# Designing a minibinder against a bacterial peptidyl-prolyl cis-trans isomerase

Target sequence: MKPRVVTFHYTLKDKDGNLIDSSEGSHPLSYLEGGGQIISGLEDEIKNLKDGDKKIIPVSADKAYGVRNPDLVFDVPKSQFPQDEELQVGMMFQTDEPETIYTITEIKAETIMVDGNHPLAGVDLVFDVQIITTREATDEEVSHGHVHGEGGHHHHH

Starting binder: MKIIIYNMPYIYLVYEQYYDPNVYDKLSEKEKKKFDKVKKLFEKYVEKKGAMGIIYFRVAISKYLKQ

Folding the sequences together gives this model.
């Protein structure tokens, strides 16, 4: 069966009801089904929804952004950072391994503590989702593994 | 190991450029250089990760704005 491209709005809260993020008042998100482009706990619940459907979807941390991985929290010598930058807590960086983005969590005398975990790792989530549109993915989208028309590309459907 | 820094104000500005095309034109030349560096890394990550990458940066931006 050909995957869909699903476009939706969401409001995201933790289990205590604290607002984390909402796409309302901004652009909705689009994803290609089966491409790993959204968390599994959300994708499984959306797969049978149709245009206009609404659903509140609780997602435990292990099916959301994962449990925290302590191996991704470590100290880095200050000498390994660019010397022309004033380092601040909250700055993000990548290494030559592009899969992980690190955040500076503490600046110490000789080292910088960094955290490569997703900001929501270890957090149980509640998504309030509204499906805006669904459509079949094009053969090009399936082949390339991503939705076209995002990020400034010019595509005509 | 090469470390490439994303400054959070520039991640926020790169994200806002999709909604306000005048953001870039109002930057100084020094700010444009930092913006361009962050934009390349943001696009590479987001294009590879799709909506999952967008939600990552939306959450990071939201935490930054709350301080």

All structures and outcomes here are computed rather than measured, so real binding may differ.

## Step 1: Met52 to Asp

Problem: What happens when Met52, in the binder's third helix, becomes Asp?

Solution: Predicted affinity rises, and this design becomes the baseline, the best so far. Asp52 keeps methionine's backbone hydrogen bond to target Gln37 and its contacts with Gln37, Ile38 and Ile39. It adds hydrogen bonds to target Tyr65 and the Ile39 backbone, probably satisfying polar groups that methionine only covered.

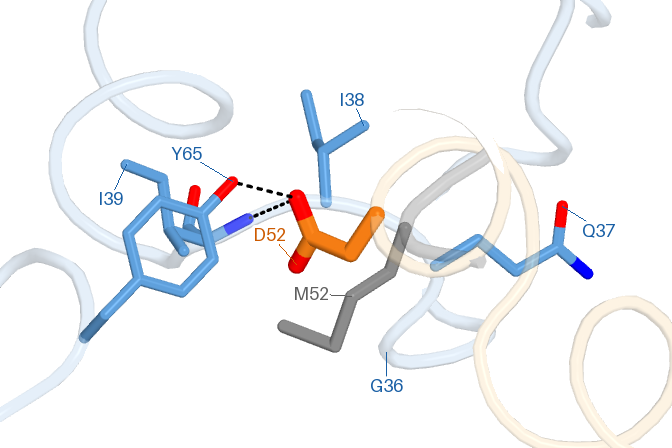
Met52 to Asp near target Gln37, Ile39 and Tyr65, with the old side chain gray, the new one orange and target residues blue. Each close-up shows one of several predicted models, with close polar atoms joined by dashes; the text follows the consensus of the predictions, so the two can differ.

## Step 2: Tyr15 to Ile and Tyr19 to Asn

Problem: What follows from replacing both of these tyrosines in helix 1?

Solution: The pair is predicted to be neutral, so the baseline stays. Position 15 loses a marginal contact with target Ser26, while position 19 trades packing against target His27 for a hydrogen bond to Ser26. The changes may offset each other.

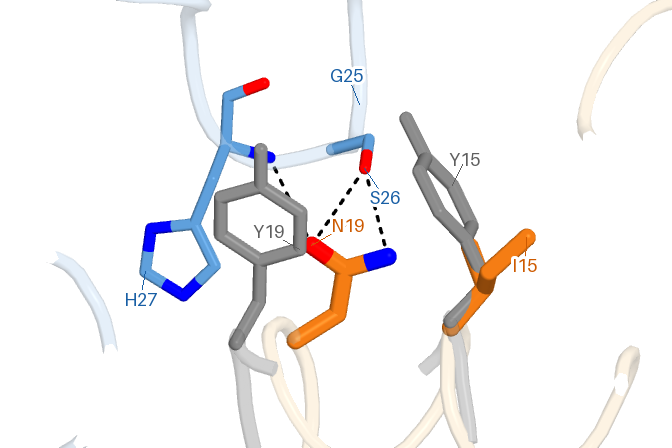
Tyr15 to Ile and Tyr19 to Asn near target Ser26 and His27, with the old binder overlaid on the new pose.

## Step 3: Arg58 to Trp

Problem: How does Trp compare with Arg58 in helix 3?

Solution: Predicted affinity falls sharply, and Arg58 stays. Arginine forms a salt bridge with target Asp21 and hydrogen bonds to Tyr10, Ser26 and the Ser22 backbone. A bulky, uncharged indole probably cannot replace that network, though the variant cannot be placed reliably enough to read its contacts.

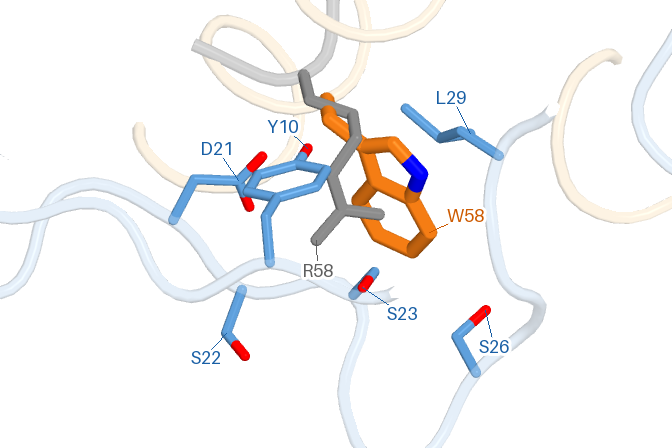
Arg58 to Trp near target Tyr10, Asp21 and Ser22.

## Step 4: Met8 to Asp

Problem: What does Asp do in place of Met8 in helix 1?

Solution: It is predicted to weaken binding and is dropped. Methionine lies against target Gly90, Met91 and Met92, whereas aspartate only grazes the first two. A short, charged side chain seems poorly suited to this nonpolar patch.

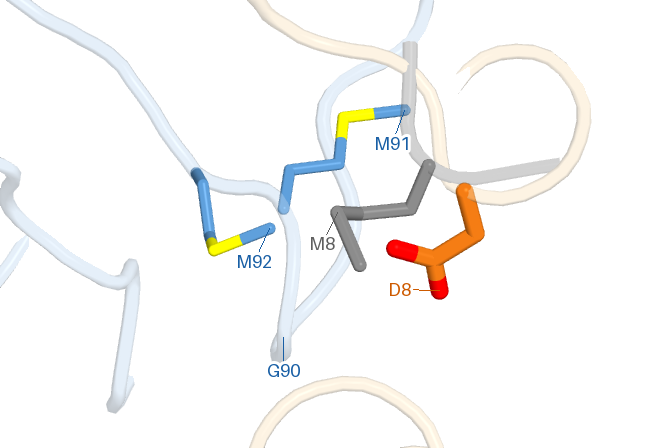
Met8 to Asp near target Gly90, Met91 and Met92.

## Step 5: Asp52 to Asn

Problem: What if Asp52 in helix 3 becomes its uncharged counterpart, Asn?

Solution: Predicted affinity is about the same, and Asp52 remains. Asparagine loses the hydrogen bond to target Tyr65 but keeps those to the Gln37 and Ile39 backbones. This suggests that bonding to Ile39, which methionine lacked, matters more than charge or reaching Tyr65.

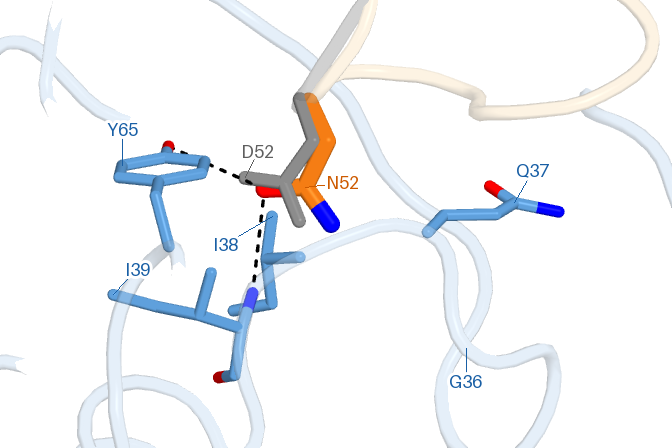
Asp52 to Asn near target Gln37, Ile39 and Tyr65.

## Step 6: Lys2 to Phe

Problem: What is the effect of Phe replacing Lys2 in the binder's N-terminal loop?

Solution: The substitution is predicted to be neutral and is not kept. Both residues merely skim target Gln94 and Thr95, so side-chain chemistry probably counts for little here.

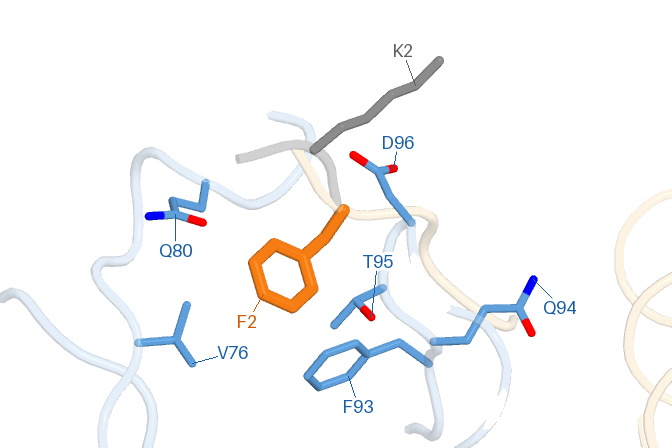
Lys2 to Phe near target Gln94, Thr95 and Asp96.

## Step 7: Ile5 to Leu and Tyr19 to Phe

Problem: How do these substitutions, in the N-terminal loop and helix 1, fare together?

Solution: They are predicted to strengthen binding, and both join the baseline. Leu5 keeps isoleucine's contacts with target Phe81 and Pro82 and also reaches Glu85, Leu87 and Met91. Phe19 rests against target His27, as tyrosine did. Leucine's wider reach is a plausible explanation, but neither substitution is tested alone.

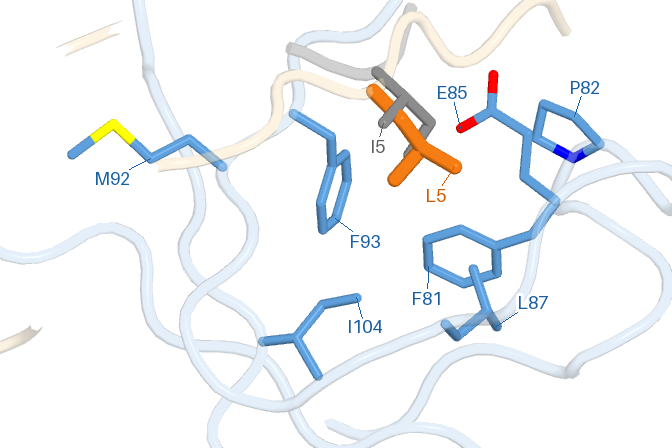
Ile5 to Leu near target Phe81, Pro82, Glu85 and Leu87.

## Step 8: Lys49 to Phe

Problem: What happens when Lys49 in helix 2 becomes Phe?

Solution: Predicted affinity falls, so Lys49 stays. Either residue makes only glancing contact with target Gly36 and Gln37, and the variant even gains interactions elsewhere. The contacts do not explain this result.

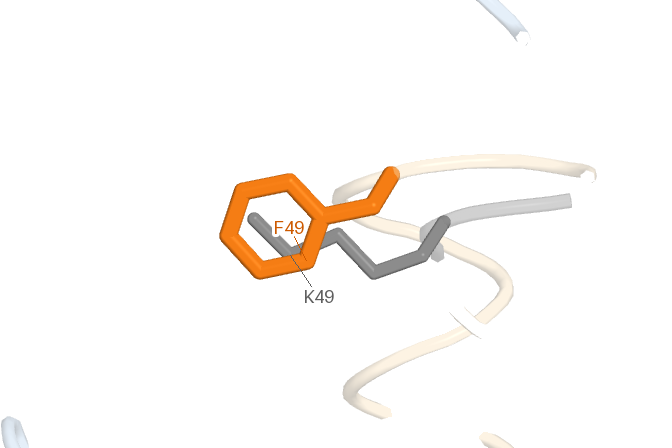
Lys49 to Phe, with no target residue close enough to draw.

## Step 9: Leu41 to Phe

Problem: How does Phe compare with Leu41 in helix 2?

Solution: The substitution is predicted to be beneficial and is carried forward. Both side chains sit against target Gln94 and Ile101. With the partners unchanged, one inference is that the larger, flat ring covers the same surface more fully.

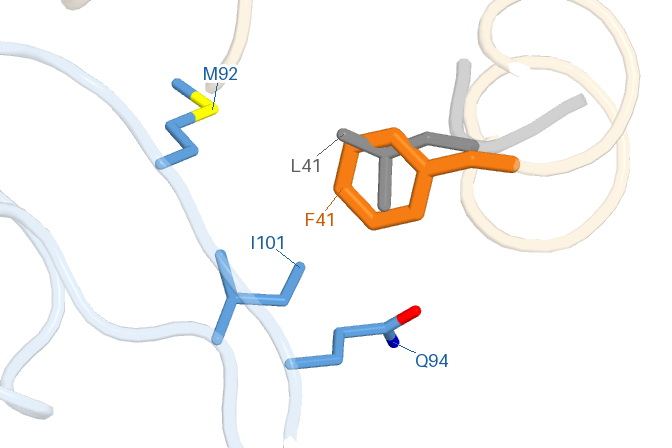
Leu41 to Phe near target Met92, Gln94 and Ile101.

## Step 10: Ile55 to Tyr

Problem: What does Tyr do in place of Ile55 in helix 3?

Solution: It is predicted to weaken binding, and Ile55 remains. Isoleucine nestles against target Tyr10 and Leu29. Tyrosine keeps Tyr10 and reaches target Leu12, Tyr65 and Leu120, but leaves Leu29. A compact fit may be worth more here than extra neighbors.

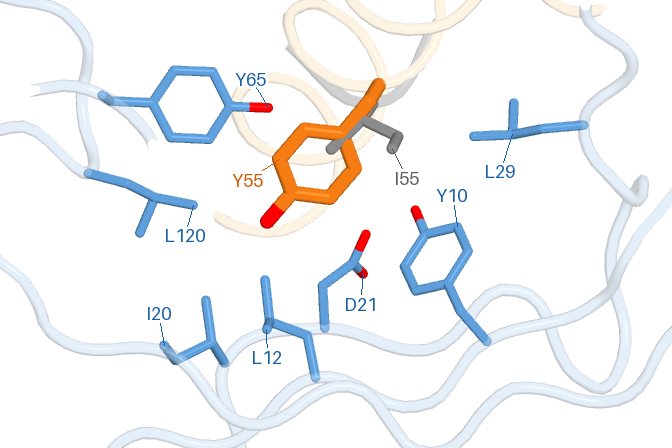
Ile55 to Tyr near target Tyr10, Leu12, Leu29, Tyr65 and Leu120.

## Step 11: Ile54 to Leu and Ser62 to Lys

Problem: What follows from making both substitutions in helix 3?

Solution: Predicted affinity rises, and the pair enters the baseline. Leu54 preserves the contact with target Leu29. Where serine only brushed target Ile20, Lys62 forms a salt bridge with Asp21. Elsewhere, binder Tyr64 gains contact with target Val89 and Gly90, while the binder's loop loses hydrogen bonds to target Gln94. The new charge pair may help, but its share is not isolated.

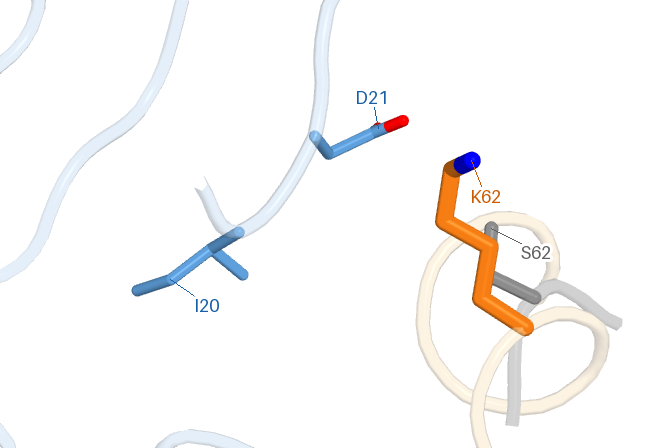
Ser62 to Lys near target Ile20 and Asp21.

## Step 12: Met8 to Pro and Lys63 to Arg

Problem: How do these substitutions, in helices 1 and 3, fare together?

Solution: The combination is predicted to be deleterious and is set aside. Pro8 touches target Gly90 and Met91 but lacks methionine's contact with Met92. Arg63 hydrogen bonds to the backbone of target Pro119, which lysine hardly reached. The loss at Met92 may outweigh that gain, though this step cannot separate them.

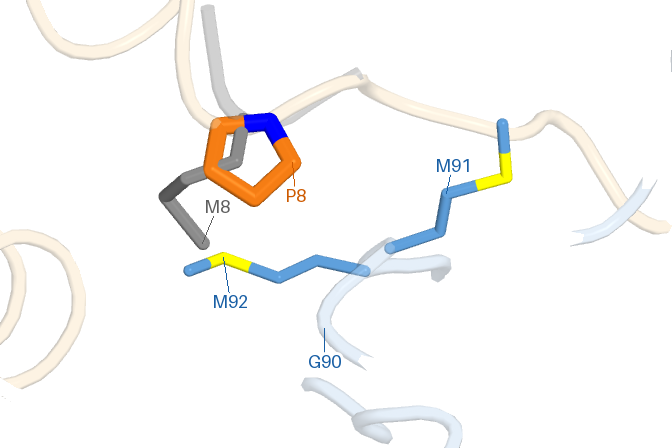
Met8 to Pro near target Gly90, Met91 and Met92.

## Step 13: Phe19 to Leu

Problem: What if Phe19 in helix 1 becomes Leu?

Solution: Predicted affinity falls steeply, so Phe19 stays. Leucine still meets target His27 and adds a hydrogen bond to it through its own backbone. Farther away, packing is lost between binder Phe41 and target Met92, and between binder Lys62 and target Asp21. Local contacts do not explain so large a fall, and the tolerated Asn in step 2 argues against a strict need for a ring.

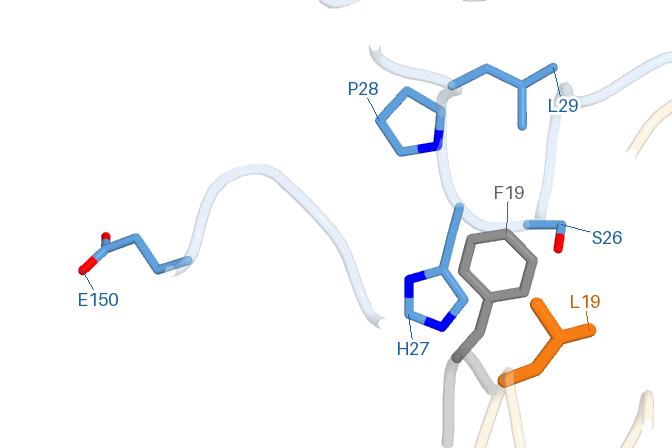
Phe19 to Leu near target Ser26, His27 and Pro28.

## Step 14: Tyr45 to Leu

Problem: What is the effect of Leu replacing Tyr45 in helix 2?

Solution: This substitution is predicted to weaken binding greatly and is dropped. Both residues lean on target Ile101, so the contacts offer no clear cause. Tyrosine's broad ring may cover it better or help support the binder's fold.

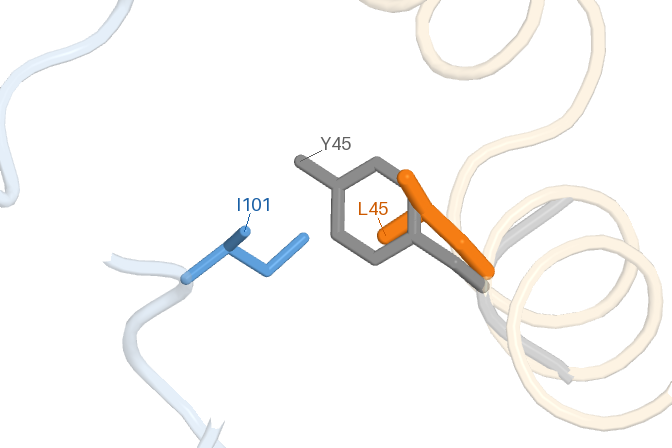
Tyr45 to Leu near target Ile101.

## Step 15: Met8 to Trp

Problem: How does Trp compare with Met8 in helix 1?

Solution: It is predicted to be strongly deleterious, and Met8 remains. Tryptophan loses target Met92 and only skims Gln88, Gly90 and Met91. Binder Ile3 also leaves target Pro82, and binder Leu5 leaves target Phe81 and Phe93, suggesting that the bulky ring disturbs the neighboring loop.

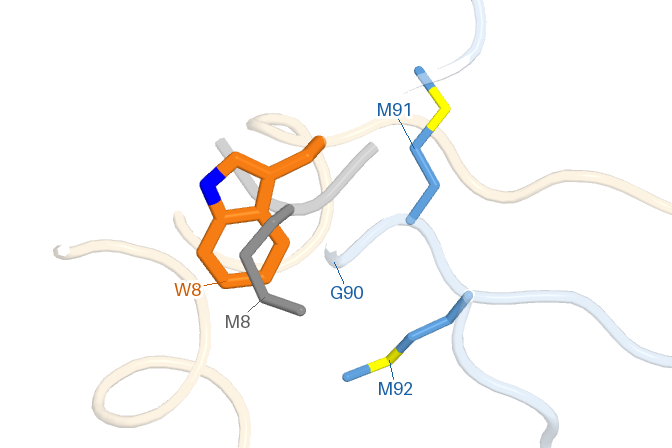
Met8 to Trp near target Gly90, Met91 and Met92.

## Step 16: Met8 to Pro

Problem: What does Pro do at this helix 1 position on its own?

Solution: Predicted affinity falls, leaving the baseline unchanged. Proline keeps target Gly90 but loses Met92, as do binder Phe41 and Tyr56. Asp, Trp and Pro all give up that contact, which suggests that methionine's flexible, nonpolar reach is what this site favors.

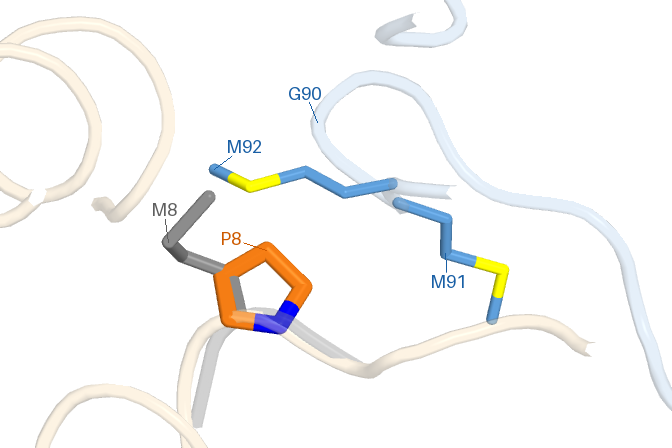
Met8 to Pro near target Gly90, Met91 and Met92.

## Step 17: Ala51 to Lys and Leu54 to Ile

Problem: What happens when helix 3 receives both substitutions?

Solution: Together they are predicted to weaken binding severely, and neither is kept. Lys51 leaves target Leu29 for Tyr31 and Gln37 and forms a salt bridge with Glu150, while Ile54 scarcely reaches Leu29. Binder Asp52 loses its backbone hydrogen bond to target Gln37. Since earlier baselines accommodated Ile54, the long lysine may be displacing this end of the helix, but it is not tested alone.

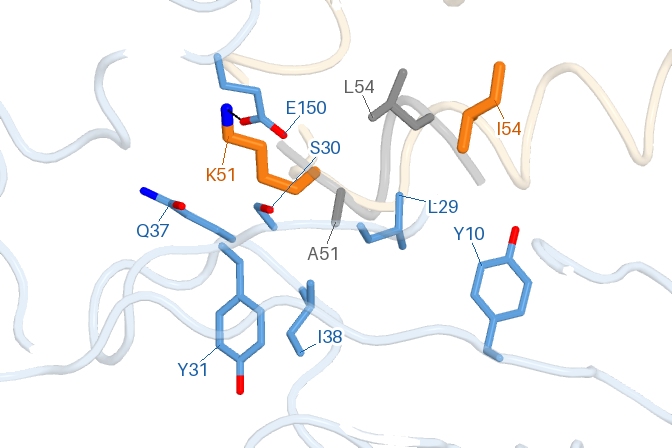
Ala51 to Lys and Leu54 to Ile near target Leu29, Tyr31, Gln37 and Glu150.

## Step 18: Phe41 to Glu

Problem: What if Phe41 in helix 2 becomes Glu?

Solution: A large fall in predicted affinity keeps Phe41 in place. The ring covers target Met92, Gln94 and Ile101, whereas glutamate only brushes Gln94. A carboxylate is probably a poor match for this largely nonpolar surface.

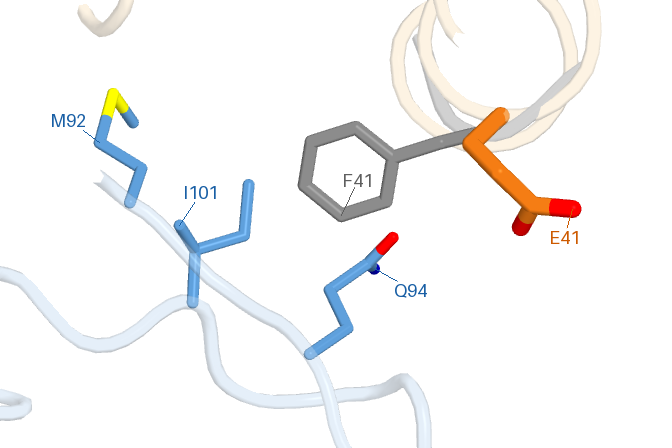
Phe41 to Glu near target Met92, Gln94 and Ile101.

## Step 19: Val59 to Ile

Problem: What does Ile do in place of Val59 in helix 3?

Solution: It is predicted to be deleterious, so Val59 stays. Isoleucine keeps target Pro119 but exchanges Leu120 for Asp21, and binder Leu5 loses target Phe81, Pro82 and Phe93. The extra carbon may shift how the whole binder sits.

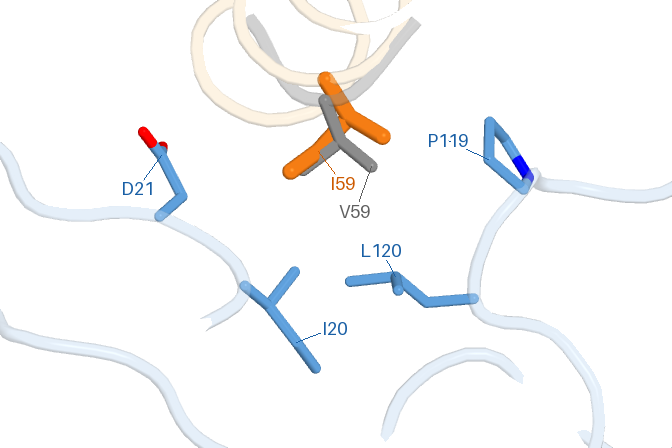
Val59 to Ile near target Asp21, Pro119 and Leu120.

## The final design

The best design overall is the baseline from step 11: MKIILYNMPYIYLVYEQYFDPNVYDKLSEKEKKKFDKVKKFFEKYVEKKGADGLIYFRVAIKKYLKQ

It carries Ile5 to Leu, Tyr19 to Phe, Leu41 to Phe, Met52 to Asp, Ile54 to Leu and Ser62 to Lys. Its predicted affinity is far above the starting binder's, and its interface is modelled with confidence.

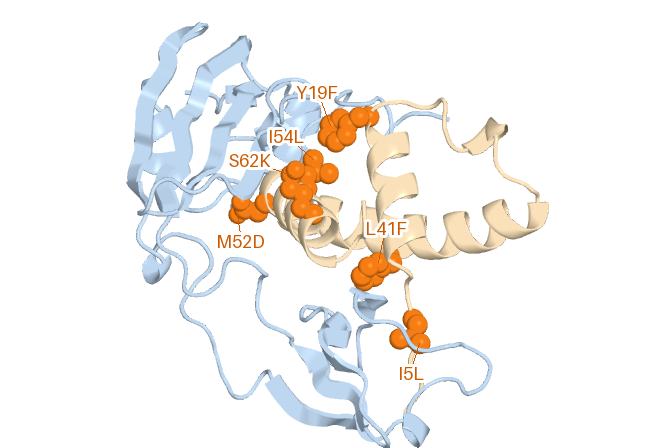
The final complex, with the target pale blue, the binder pale orange and side chains that differ from the start as orange spheres.

## What this target wants from a binder

The predictions favor nonpolar and aromatic side chains around target Met92 and Ile101: flexible Met at binder position 8, and rings at 41 and 45, alongside the untested Tyr56. Binder Ile3 and Leu5 cover a second nonpolar patch at target Phe81, Pro82 and Phe93. Against target His27, Phe is preferred to Leu at binder position 19, for unclear reasons.

Along helix 3, the predictions favor polar anchors flanking compact nonpolar residues. Binder position 52 suits Asp or Asn, which hydrogen bond to the target's Ile39 backbone, while positively charged binder Arg58 and Lys62 pair with target Asp21. Binder Ala51, Leu54 and Ile55 gather around target Leu29, and binder Val59 fits against target Pro119 and Leu120.

The predictions disfavor acidic residues at binder positions 8 and 41, Pro or Trp at 8, Leu at 45, Phe at 49, and the bulkier replacements tried at 55, 58 and 59. In these models, reaching new target residues often fails to make up for disturbing an existing fit.